Target, glyoxalase family protein from Teredinibacter turnerae: MKAYLEHLNIHVTQLDAIAEFISTAIPAFKVRFDSGTSCDERWLHIGDEQHYFALYQATEAANARKNYGNTPGLNHVGIVVEEEVANLRKRLLKAGYTETTIENFHPARKRIYFADPDGNDWEFIQYLHADPVLRNSYDDAKTN

Starting minibinder: GLKIVEGFEFLLEHKGDEYEVTVMVIRDIKEDGSIVYTVSFAVAGKIVEVKFDTKAEADAYIASDDKKDLLRATIDQ

Predicted structure:
């Protein structure tokens, strides 16, 4: 494999709350480094040995960007999980997070969506088959 | 090649709990023109598959109670 997605870098207004959301959703993700409160713009990396999110503390009130609007930018982050999405859903709801899932049935994958404390949207995917032809199939998009 | 020709979900009761079962019917047309239908069940984080020569046989199995024994055994693994 010549390339892969290693990390995303995002500004957040609630650095510790976002890190907590990430570790609650993805228990294997831990803070790898924290620049600390002495830094003008605090930042941290939260992830595992291979993948992470770089969170940068926004230092001024920012104009909120609306997800799925007509403004260019990211709408959500997609994360494959290896647990039942029903268990993940229960864990996130118990922690007080807001589910944003819209109906999305596919026979080879289950998907749930949650908003983080800043309103960024996160997609969690459980694949129900290993074969890429099946797990990525668009065959049922019109017949479901 | 492989194609999903049917997909749905249903609830299965087992030992007082309800389990969501996702069903995917896969048609595999081999290079020699032969066709195999696979019924793939996903339940309790596990996948179990059964193969058939025809879609009609796959549909009959899906409609039968025989799938429940397989699914309950899969849950208990």
């Amino acid at each position: 494999m010549k390339a892969y997605l290693e990390h995303l870098n995002i500004h957040v207004t609630q650095l510790d709350a976002i890190a907590e959301f990430i570790s609650t959703a993805i228990p294997a993700f831990k803070v790898r480094f924290d620049s600390g409160t002495s830094c003008d713009e605090r930042w941290l990396h939260i992830g595992d040995e291979q993948h992470y999110f770089a969170l940068y503390q926004a230092t001024e009130a920012a104009n909120a960007r609306k997800n799925y609007g007509n403004t260019p930018g990211l709408n959500h982050v997609g994360i494959v999980v290896e647990e039942e999405v029903a268990n993940l859903r229960k864990r996130l709801l118990k922690a007080g997070y807001t589910e944003t899932t819209i109906e999305n049935f596919h026979p080879a994958r289950k998907r749930i969506y949650f908003a983080d404390p800043d309103g960024n949207d996160w997609e969690f995917i459980q694949y129900l088959h290993a074969d890429p032809v099946l797990r990525n199939s668009y065959d049922d998009a019109k017949t479901n | 090649g492989l194609k999903i020709v049917e997909g749905f979900e249903f609830l299965l009761e087992h030992k007082g709990d309800e389990y969501e079962v996702t069903v995917m019917v896969i048609r595999d047309i081999k290079e020699d023109g032969s066709i195999v239908y696979t019924v793939s069940f996903a339940v309790a984080g596990k996948i179990v598959e059964v193969k058939f020569d025809t879609k009609a046989e796959a549909d009959a199995y899906i409609a039968s109670d025989d799938k429940k024994d397989l699914l309950r055994a899969t849950i208990d693994q």

All structures and outcomes here come from computational prediction, not measurement.

## Mutant 1

I26->Y/E49->H vs. the starting design: much weaker predicted binding. Binder I26, on strand 2, lies against target L134, and binder E49, on strand 4, hydrogen-bonds to target H129. The mutant cannot be placed reliably on the target. A bulky ring or the loss of the carboxylate could be responsible. The starting design remains the incumbent.

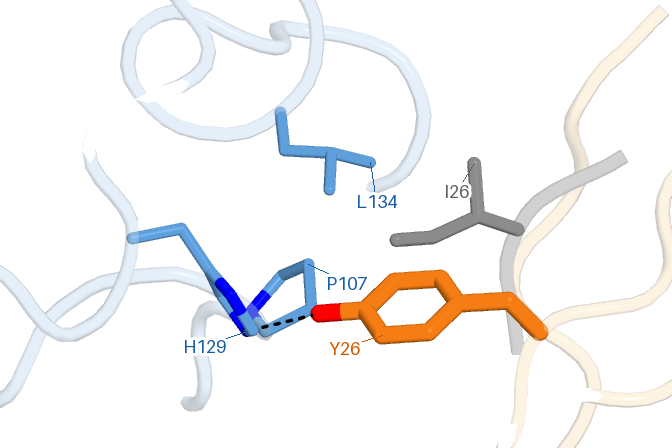
I26->Y near target P107, H129 and L134, with the old side chain gray, the new one orange and target residues blue. Throughout, dashed lines are the polar contacts of just the one model drawn; some don't hold up in repeat predictions, and the text doesn't count them.

## Mutant 2

Binding is modelled for M24->A, and the result is parity with the incumbent. The strand 2 methionine covers target P107, A108 and H129, whereas alanine only grazes P107 and H129. Binder E49 also loses its hydrogen bond to H129. Neither feature seems essential here, but the mutation is not kept.

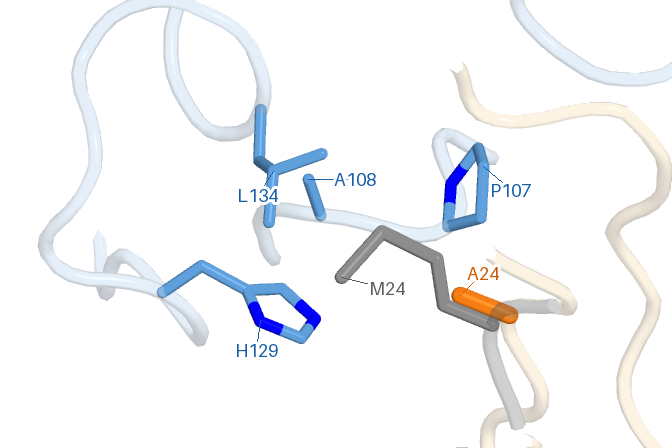
M24->A with target P107, A108, H129 and L134.

## Mutant 3

Once F8->Y is made, the predicted interaction is about as strong as before. Both rings on strand 1 only brush target F105, so the added hydroxyl apparently has little to contribute. F8 stays.

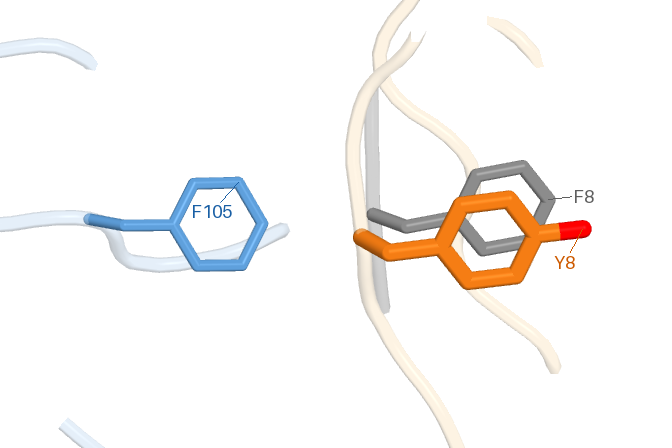
F8->Y beside target F105.

## Mutant 4

The I4->K mutant is expected to lose much of its affinity. Binder I4, on strand 1, nestles against target P107, L134 and S137; with lysine, no dependable complex emerges. This largely nonpolar patch probably suits a compact hydrocarbon and offers little compensation for burying a charge. I4 stays.

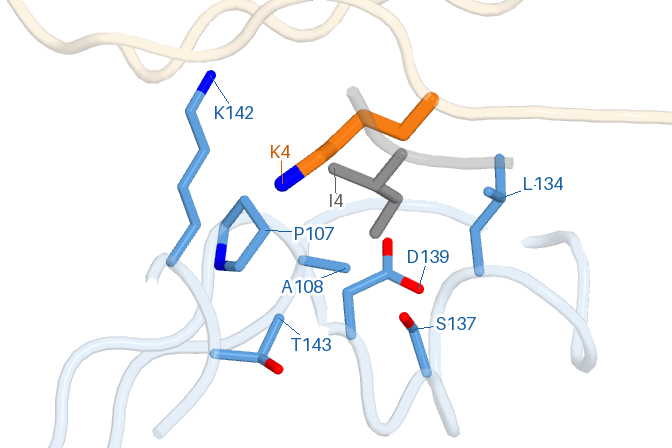
I4->K among target residues including P107, L134, S137 and D139.

## Mutant 5

K3->R vs. the incumbent: equivalent predicted binding. On strand 1, lysine rests against target D139, and arginine turns this into a salt bridge. Binder M24 also reaches target L134. The ion pair may earn little because water competes for both charges. The mutation is dropped.

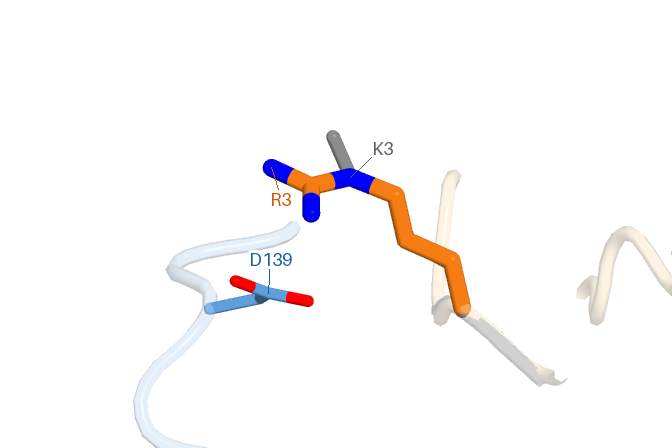
K3->R beside target D139.

## Mutant 6

For K3->H/E6->D/E9->Q, the computed result is a gain in binding over the incumbent. All three lie on strand 1. H3 makes lighter contact with target D139 than lysine did, D6 skims target A141 and K142 where glutamate had no stable partner, and Q9 keeps the contact with target F105. A neutral amide may suit that aromatic neighbor better than a carboxylate, but no mutation can be credited individually. This mutant becomes the incumbent.

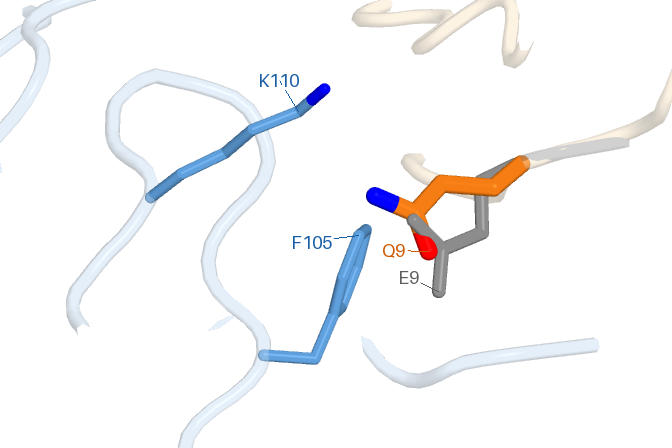
E9->Q with target F105 and K110.

## Mutant 7

Once G45->L is made, the modelled interaction is greatly strengthened. The binder's loop glycine offers only a backbone hydrogen bond to target E84. Leucine keeps it and lays a side chain against target E83 and E84, while binder M24 gains contact with target L134. Glutamates have nonpolar stems beneath their charged tips, and covering these plausibly explains the gain. L45 is carried forward.

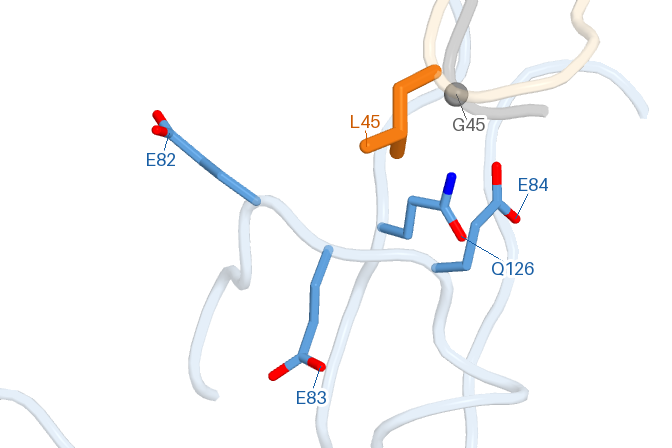
G45->L with target E82, E83, E84 and Q126.

## Mutant 8

The L2->V/I26->L mutant is predicted to lose a great deal of affinity. These binder positions, on strands 1 and 2, touch target L134 both before and after, but binder M24 loses its hold on that residue. The contacts change little for so large a drop; the exact fit around L134 may matter. Both mutations are discarded.

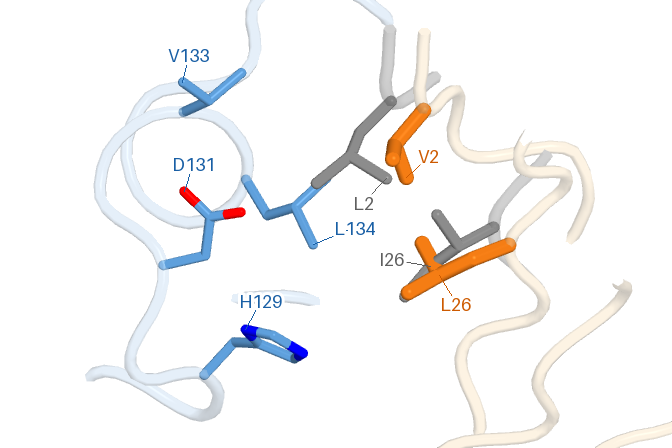
L2->V/I26->L with target H129, D131, V133 and L134.

## Mutant 9

T22->L/A44->H vs. the incumbent: far weaker in prediction. Binder T22, on strand 2, sits against target P107 and L128, and loop residue A44 just reaches target E84. The mutant has no trustworthy binding position. Both replacements are larger, so crowding at either site is plausible. Neither is kept.

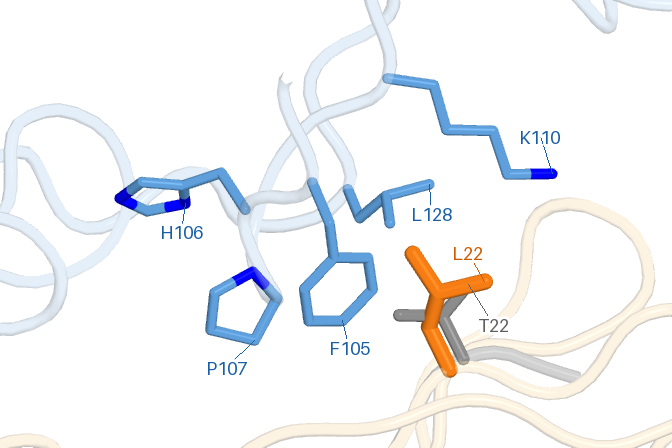
T22->L with target F105, H106, P107, K110 and L128.

## Mutant 10

Binding is computed for D6->Y/F8->S/M24->Y, and the result is a large loss. In the incumbent, D6 now hydrogen-bonds to target N144, F8 brushes target F105, and M24 spans target P107, A108, H129 and L134. The mutant's placement is uncertain. A rigid tyrosine may not fit where flexible methionine does, though the other mutations could contribute as much. The incumbent stands.

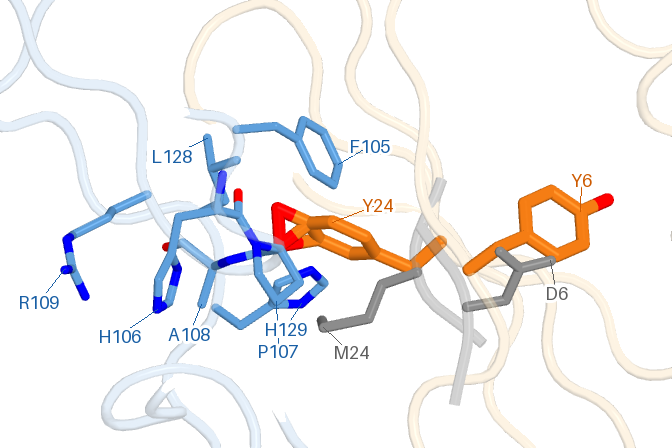
M24->Y and D6->Y with target residues including F105, P107, A108 and H129.

## Mutant 11

Once L2->V/I4->L is made, the predicted interaction is severely undermined. V2 keeps target L134 and adds V133. In the incumbent, I4 contacts target P107, L134 and S137 and makes a backbone hydrogen bond to D139; L4 retains only P107. Isoleucine's branch near the backbone may provide a fit that leucine cannot, although L2->V, shared with mutant 8, is also suspect. Both are rejected.

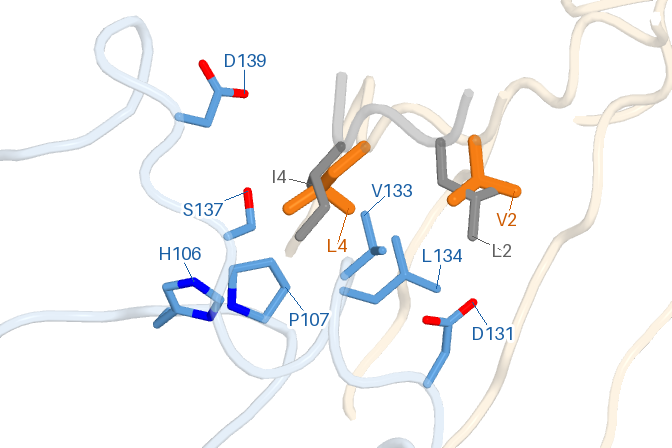
I4->L and L2->V with target residues including P107, V133, L134, S137 and D139.

## Mutant 12

The F8->E/E20->G mutant is expected to bind far more weakly. It replaces the ring near target F105 with a charge and removes the strand 2 carboxylate that forms a salt bridge with target K110. No convincing complex is found. Glycine also tends to destabilize strands, so the binder's fold may suffer too. Neither mutation is retained.

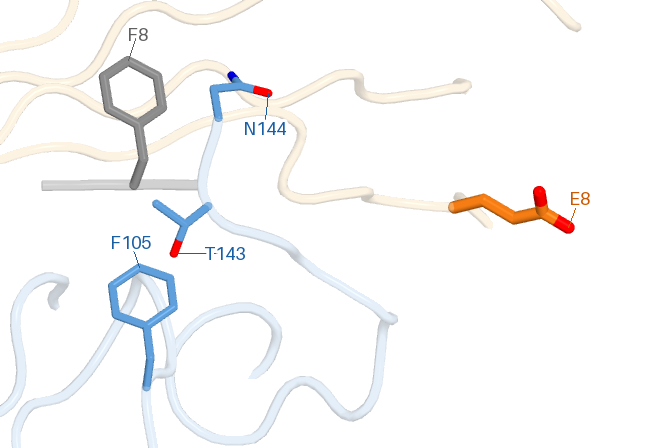
F8->E laid onto the earlier design's pose, with target F105, T143 and N144.

## Mutant 13

F8->L/M24->P vs. the incumbent: much weaker computed binding. The light touch of F8 on target F105 and the broad contact of M24 around target P107 give way to an unreliable docking. Since alanine was tolerated at 24 earlier, proline's disruption of strand hydrogen bonding is a likelier cause than lost bulk, though F8->L is not tested alone. The incumbent is unchanged.

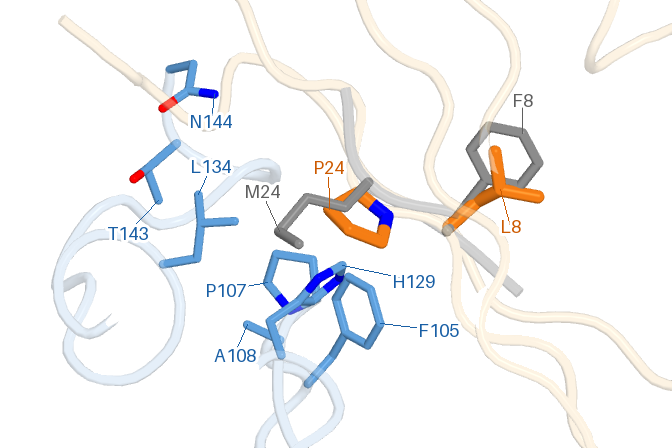
M24->P and F8->L with target residues including F105, P107, A108, H129 and L134.

## Mutant 14

Modelling I29->T/A44->G gives a gain in binding over the incumbent. Binder position 29, on strand 2, has no lasting target contact with either side chain. In the loop, G44 replaces alanine's marginal contact with target E84 by a backbone hydrogen bond to target Q126, while binder L45 loses its backbone bond to E84. Glycine's flexibility may let the loop settle better, but an indirect effect of T29 remains possible. Both enter the incumbent.

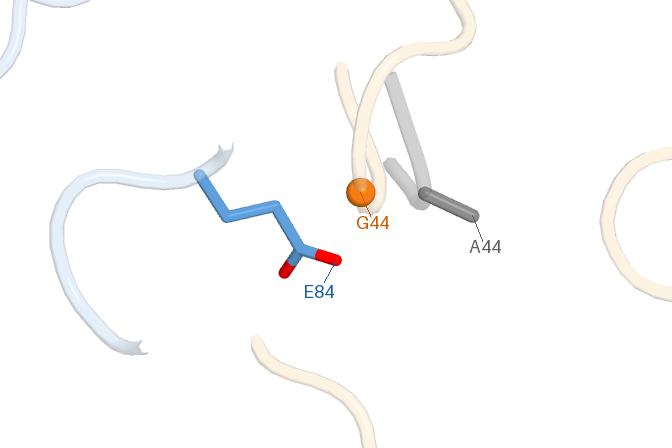
A44->G beside target E84.

## Mutant 15

Once H3->K/K51->E is made, predicted binding is essentially preserved. Lysine at 3 grazes target D139 just as histidine does, and position 51, on strand 4, stays clear of the target with either charge. Both sites look peripheral, and the mutations are not adopted.

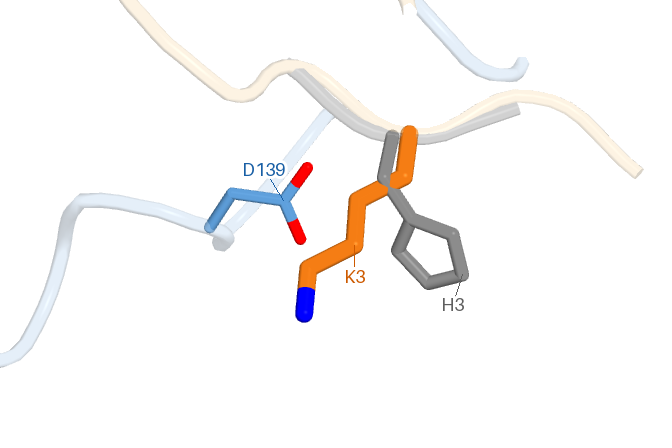
H3->K beside target D139.

## Mutant 16

The H3->Q/V23->I/E49->V mutant is predicted to lose much of its affinity. Q3 and, on strand 2, I23 keep their predecessors' faint contacts with target D139 and P107. Valine at 49 cannot hydrogen-bond to target H129, and binder I4 loses its backbone bond to D139. The H129 bond also vanished in mutant 2 without penalty, so its loss may not be the whole explanation. None is kept.

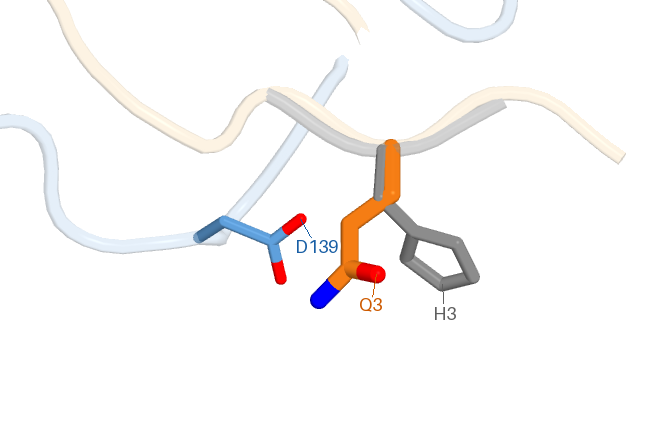
H3->Q beside target D139.

## Mutant 17

H3->T/L45->Y vs. the incumbent: far weaker modelled binding. T3 brushes target T143 instead of D139. Where leucine covers target E83 and E84, tyrosine reaches E82, E83 and Q126 and makes a backbone hydrogen bond to E84. However, binder G44 loses its bond to Q126, and binder I4 loses both S137 and its bond to D139. The larger ring may shift the binder, or threonine may disturb strand 1. Both are dropped.

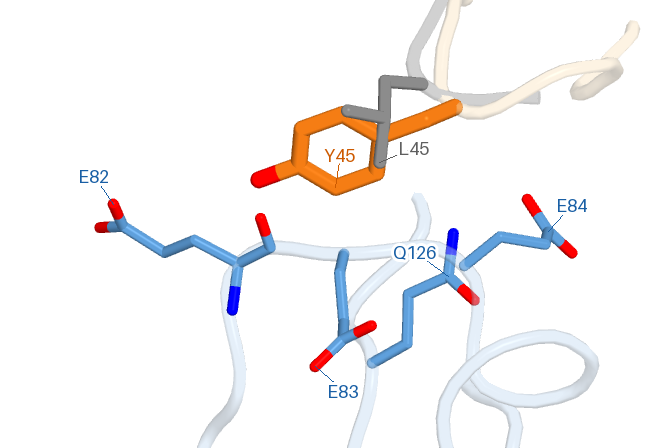
L45->Y with target E82, E83, E84 and Q126.

## Mutant 18

For I4->F/L45->Y, the predicted result is a heavy loss of binding. Rings replace the aliphatic side chains facing target P107, L134 and S137 and target E83 and E84, and the model finds no settled arrangement. Mutant 17 still docked with Y45, which suggests that phenylalanine is too large for position 4, though it is not tested alone. The incumbent holds.

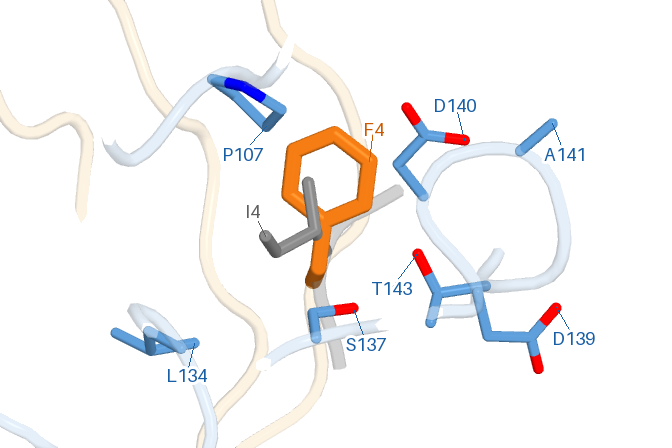
I4->F among target residues including P107, L134, S137 and D139.

## Mutant 19

Once A42->S is made, the computed interaction is about the same as the incumbent's. On strand 3, both alanine and serine lie against target L128. The small hydroxyl seems to fit without adding anything, and A42 stays.

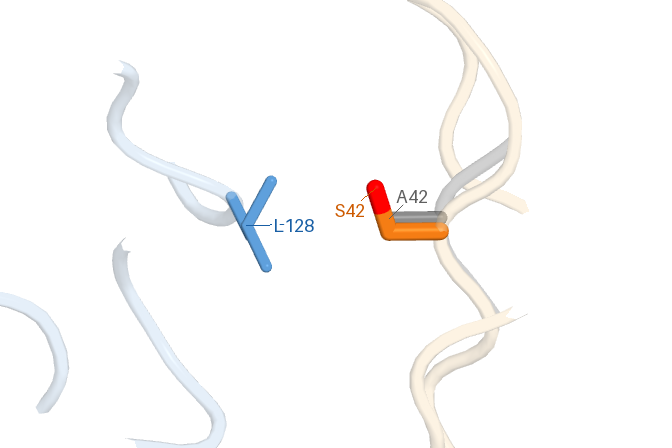
A42->S beside target L128.

## Best design and preferences of the target

Mutant 14 is the best design overall, predicted to bind far better than the start. It carries K3->H/E6->D/E9->Q/I29->T/A44->G/G45->L, and its interface is modelled with confidence.

Final sequence: GLHIVDGFQFLLEHKGDEYEVTVMVIRDTKEDGSIVYTVSFAVGLKIVEVKFDTKAEADAYIASDDKKDLLRATIDQ

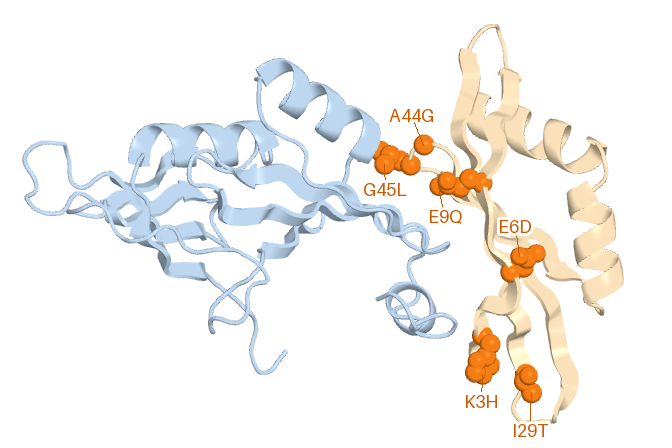
The whole final complex, with the target pale blue, the binder pale orange and side chains that differ from the start as orange spheres.

The predictions favor a closely fitted, mostly nonpolar sheet against target P107, L128 and L134. Binder I4 appears central, with L2 and I26 around L134, and T22, A42 and I47 against L128. Position 42 accepts a small side chain, alanine or serine. M24 makes broad contact, yet alanine was tolerated there in the starting design.

In the binder's loop, the predictions favor leucine at 45 against target E83 and E84, the clearest single gain, with glycine at 44 bonding to Q126. The favored polar contacts are binder Q9 against target F105, E20 paired with K110, and E49 bonded to H129, although the need for each is not isolated. A salt bridge from position 3 to target D139 brings no predicted benefit.

Lysine at 4 is plainly disfavored. On the less certain evidence of combined mutations, the predictions also argue against leucine or phenylalanine at 4, valine at 2, nonaromatic residues at 8, larger residues at 22 or 44, proline or glycine in strand 2, and tyrosine at 24, 26 or 45.